Side-chain replacements in a minibinder for an actinomycete protein

The target is an unannotated protein from Actinomycetes, or possibly one domain of it.

Target sequence: MSYPNYFPYAGAKSGILGLTRNLALDEGKHGIRVNAVLPGFTLTPMVEDYFVKNPEKRAEALSVQPMGRMAAPIEIAKVITFLLSDDASFVNGADWIIDGGLSGRFA

Starting binder sequence: SEDIFREIFRILKNPDHPFNPVIQILKSPNEHDGKKKYNIVIIQPQSPSEEQDKEVRKAKKEFVKKILKLIKELREEQ

All structures and effects described here are predictions from a model, and none has been checked by experiment.

The first variant makes the replacement N39→Y in the starting binder, which serves as the template until a better design takes over. N39, in the binder's second strand, lies against target R33 and L84 and hydrogen bonds to R33 and the L84 backbone. The change is predicted to weaken binding. No reliable pose emerges, possibly because the bulky tyrosine ring cannot reproduce the short amide's hydrogen bonds.

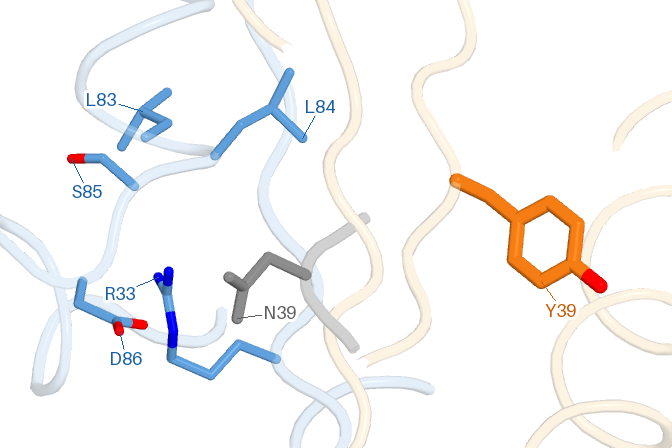
N39→Y laid onto the template's pose near target R33, L84 and D86, with the old side chain gray, the new one orange and target residues blue. Throughout, dashed lines are the polar contacts of just the one model drawn; a bond that most other predictions lack is treated as absent in the text.

The next variant combines two loop replacements, K37→R and Q46→E. Binder K37 only grazes target G31, while Q46 rests on target P8 and Y9. This variant is expected to be a stronger binder and becomes the template. R37 still grazes G31, and E46 trades the old contacts for a light touch on target P39. Elsewhere, binder S28 gains a hydrogen bond to target D86 and binder L12 loses contact with target I80. The new bond may help, but neither replacement can be credited separately.

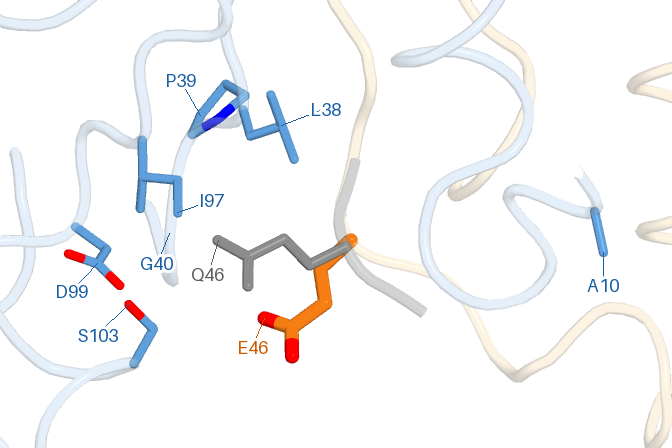
Q46→E with target A10, L38, P39 and G40 among the surrounding residues.

In the binder's second strand, I43 packs against target P39 and I80. The replacement I43→V is predicted to weaken binding, so I43 stays. Valine reaches the same partners, while binder L12 regains I80 and binder Q78 loses its hydrogen bond to the backbone of target H30. With one carbon fewer, valine probably fills this hydrophobic site less completely.

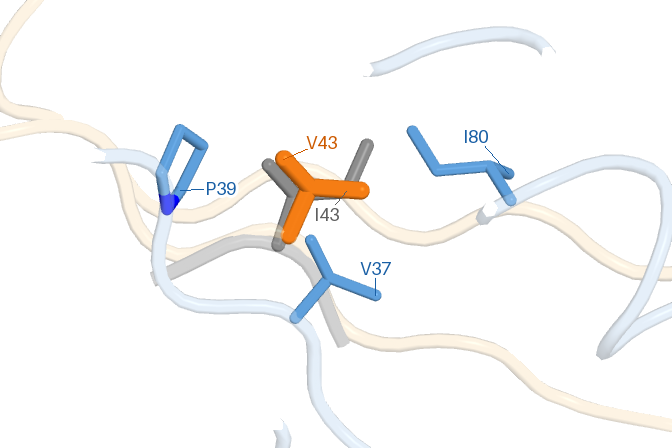
I43→V beside target V37, P39 and I80.

The replacement S47→V alters a binder loop residue that has no lasting contact with the target. The result is expected to be a much weaker binder and is set aside. Valine makes no lasting contact either, but binder Q24 leaves target L84 and the bond from S28 to target D86 disappears. Local contacts do not explain this; perhaps a branched side chain distorts the loop.

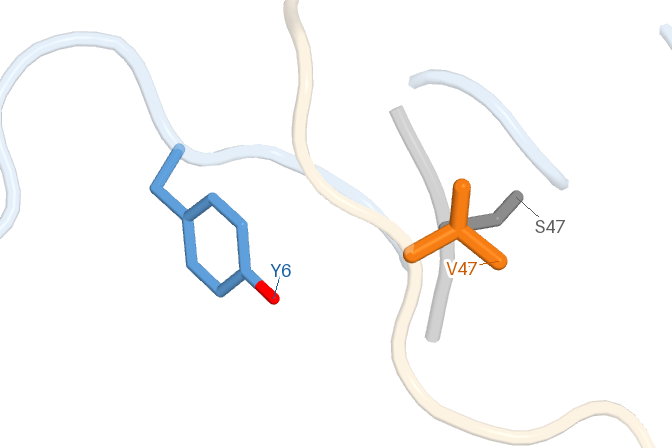
S47→V near target Y6.

F5→I changes a residue in the binder's first helix that lies on target I74 and A77. Binding is predicted to weaken greatly, and the template keeps F5. Isoleucine finds no stable partner and the pose shifts: binder F9 and L12 lose target P73, L12 also loses I76, and binder D3 meets target T44 and M46. The long, flat phenylalanine side chain seems to anchor this helix in a way the shorter isoleucine cannot.

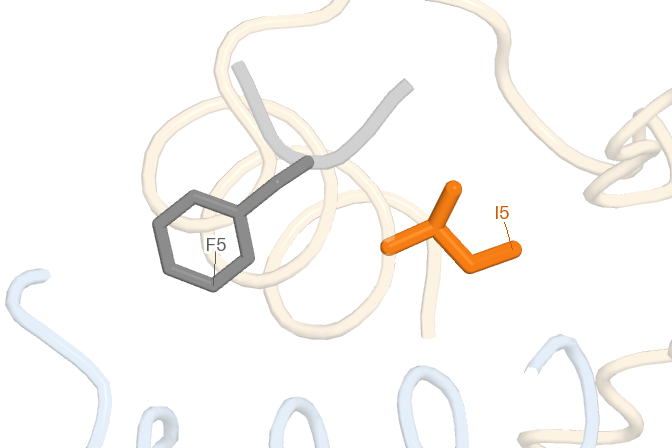
F5→I, with the old binder laid onto the new pose.

With N39→Q, the binder residue that hydrogen bonds to target R33 and the L84 backbone keeps its amide but grows by one methylene. This variant is expected to be a far weaker binder and is dropped. Q39 still touches R33 and L84 but hydrogen bonds to neither, and binder S28 loses its bond to target D86. The amide apparently has to sit at just the right distance from the strand.

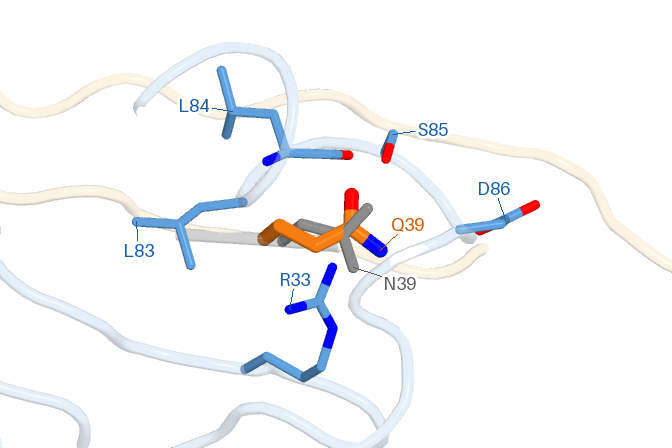
N39→Q among target R33, L83, L84, S85 and D86.

Binder V41, in the same strand, sits among target V37, I80, L83 and L84. The replacement V41→F is predicted to weaken binding sharply, and valine is retained. The complex no longer has a dependable pose. Both side chains are hydrophobic, so size is the likely problem: a ring in this enclosed space could push the strand away from the target.

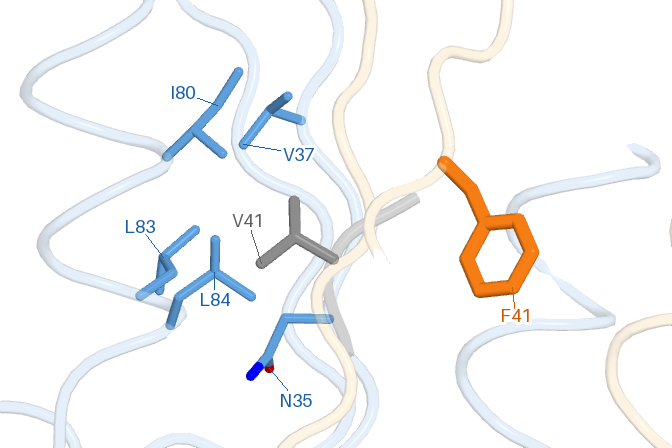
V41→F laid onto the template's pose, with target N35, V37, I80, L83 and L84.

L26→I exchanges one isomer for another in the binder's first strand, where leucine touches target L84. A weaker binder is expected, leaving the template unchanged. Isoleucine touches L84 too, so the contacts offer no explanation, although branching nearer the backbone may make the fit less snug.

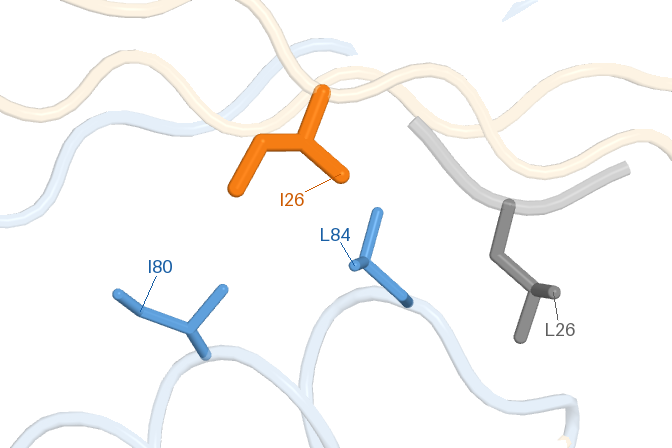
L26→I near target I80 and L84, with the old binder laid onto the new pose.

The replacement N39→E puts a negative charge where the binder's asparagine bonds to target R33 and the L84 backbone. It is predicted to weaken binding severely and is not kept. No trustworthy pose is found, despite the possibility of pairing with R33. Glutamate cannot donate a hydrogen bond and may be repelled by target D86. Tyrosine, glutamine and glutamate all exceed asparagine in size, which suggests that short reach matters here.

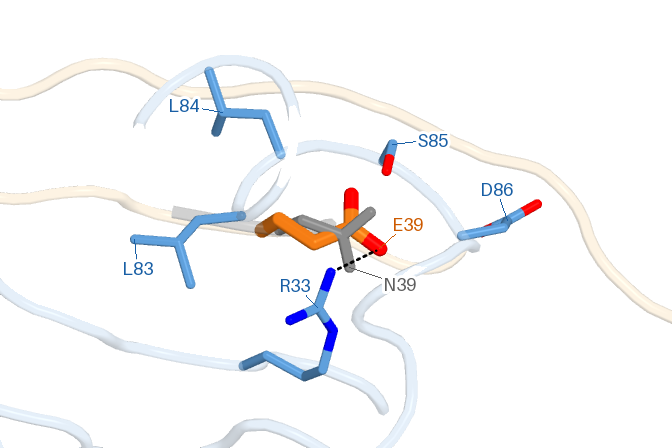
N39→E with target R33, L83, L84, S85 and D86.

A59→F and I67→L come together in the binder's second helix. A59 has no regular target partner, and I67 packs against target L23. The pair is expected to give a much weaker binder, and neither is carried forward. F59 gains no stable contact. L67 reaches target L19 as well as L23, but binder F63 loses L19 and binder N30 loses a hydrogen bond to target D86. Leucine may displace F63, or the added ring may disturb the binder's own packing; this variant cannot distinguish the two.

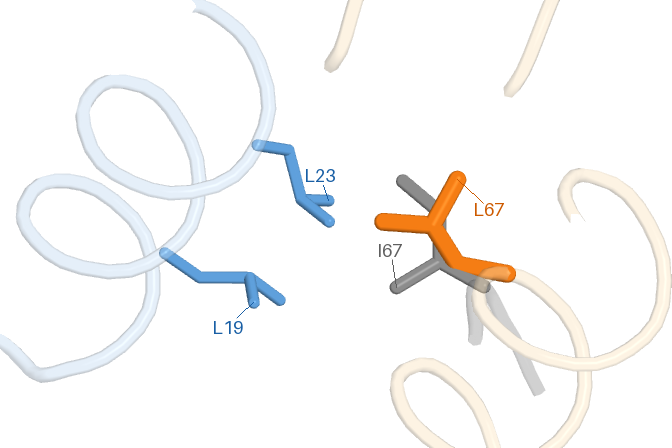
I67→L beside target L19 and L23.

Another variant in this helix pairs L70→S with I71→F. Binder L70 makes no persistent target contact, whereas I71 lies against target L23 and E27. Together they are predicted to weaken binding greatly, so the template stands. No reliable pose remains. Serine could deprive the fold of hydrophobic support and phenylalanine could crowd the interface, but this result alone cannot apportion the loss.

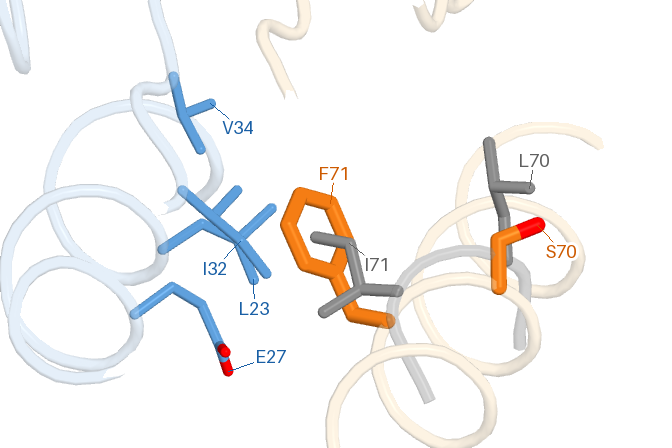
I71→F and L70→S, with target L23, E27, I32 and V34.

E62→N removes a negative charge from a position in the binder's second helix that has no sustained contact with the target. The replacement is predicted to strengthen binding and enters the template. N62 likewise has no target partner, although binder E46 now packs against target Y9. The benefit is presumably indirect, and the contacts do not reveal how it arises.

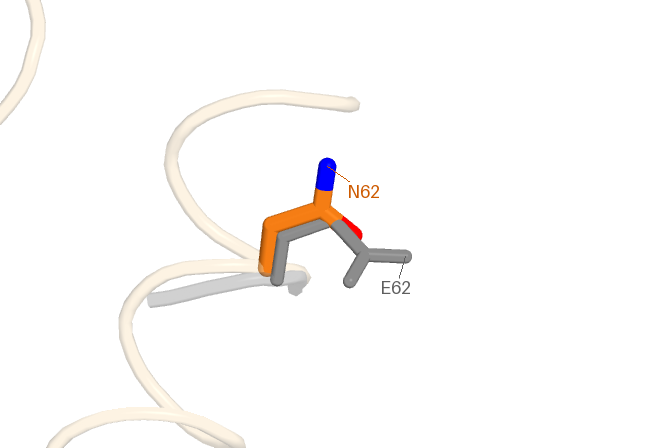
E62→N, with no target residue close enough to be drawn.

Near the end of that helix, binder R75 forms a salt bridge with target E27, hydrogen bonds to target H30 and packs against both. With R75→H, the design is expected to be a far weaker binder, and arginine stays. The model gives no dependable pose. Histidine is shorter and mostly uncharged at neutral pH, so it probably cannot sustain the salt bridge.

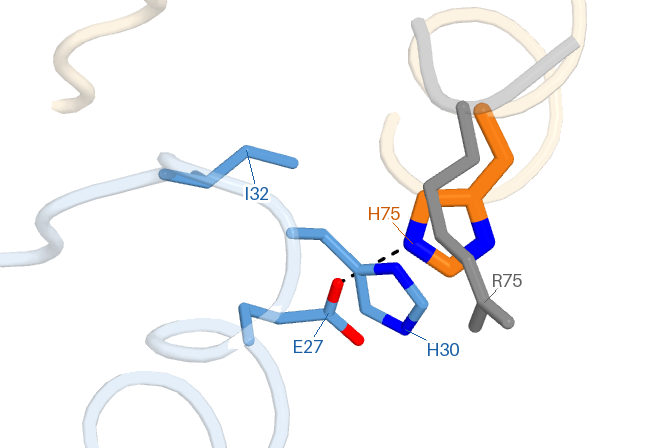
R75→H near target E27, H30 and I32.

I43→V is now combined with K66→E. Binder I43 touches target P39 and I80, while K66, in the second helix, has no lasting target contact. Binding is predicted to weaken greatly, and both replacements are discarded. V43 keeps its partners and E66 gains none, but binder N30, E46 and I71 lose their contacts with target D86, Y9 and L23, respectively. The loss exceeds that of I43→V alone, hinting that the charge reversal adds to it, though the template has also changed in between.

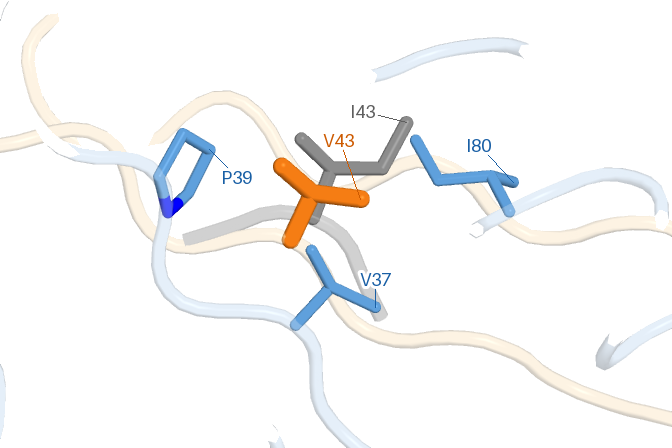
I43→V with target V37, P39 and I80.

L70→S is next made by itself, at the binder helix position with no persistent target contact. This variant is expected to be a much weaker binder, and L70 is kept. It yields no reliable pose, plausibly because leucine helps hold the binder's fold together. L70→S could therefore account for the earlier loss when it accompanied I71→F, whose own effect remains unknown.

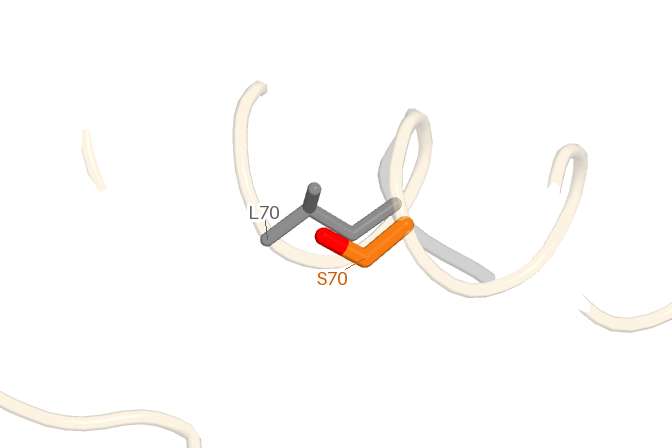
L70→S, with no target residue near enough to be shown.

In the binder's first helix, F9 rests on target P45 and P73. The replacement F9→I is predicted to strengthen binding, and the variant becomes the template. I9 packs against target A77 instead, while binder F5 gains target K78 and binder I43 gains target V37. The smaller side chain may let the helix settle more closely. The same exchange had the opposite predicted effect at F5, showing how much depends on position.

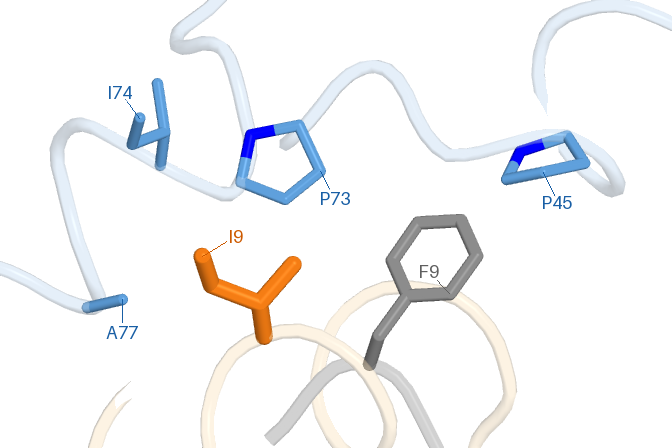
F9→I among target P45, P73, I74 and A77.

The best design carries F9→I, K37→R, Q46→E and E62→N. It is expected to be a much stronger binder than the starting sequence, and its interface is modelled with confidence.

Final binder sequence: SEDIFREIIRILKNPDHPFNPVIQILKSPNEHDGKKRYNIVIIQPESPSEEQDKEVRKAKKNFVKKILKLIKELREEQ

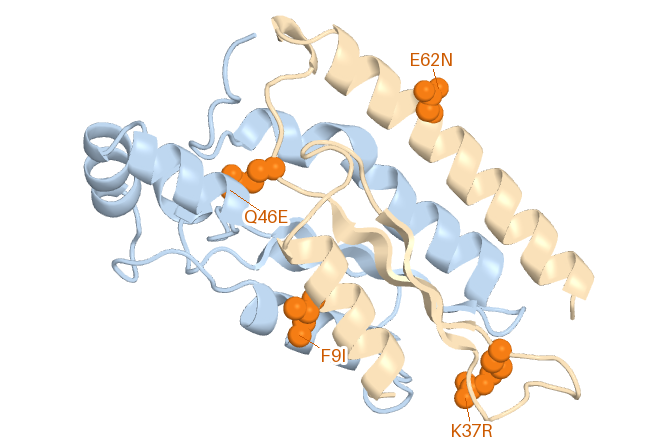
The final complex, with the target pale blue, the binder pale orange and the side chains that differ from the start as orange spheres.

For this target, the predictions favor a binder strand, residues 38 to 44, that pairs through its backbone with target G31, R33, N35 and V37. Along it, they favor a short amide at 39 for R33, D86 and the L84 backbone, a compact valine at 41, and isoleucine over valine at 43. The hydrophobic target surface around A77, I80 and L84 is best covered by an aromatic ring at binder position 5, isoleucine at 9 and leucine at 26, alongside I8 and L12. On the other flank, binder F63, I67 and I71 cover target I16, L19 and L23, and a long, positive side chain at 75 pairs with target E27. R37 and E46 are favored as a pair, and N62 without direct contact.

The predictions argue against larger residues at 39 or 41, shorter ones at 5, 43 or 75, and valine at 47 or serine at 70. Those last two positions show that a residue can matter greatly without any steady contact with the target.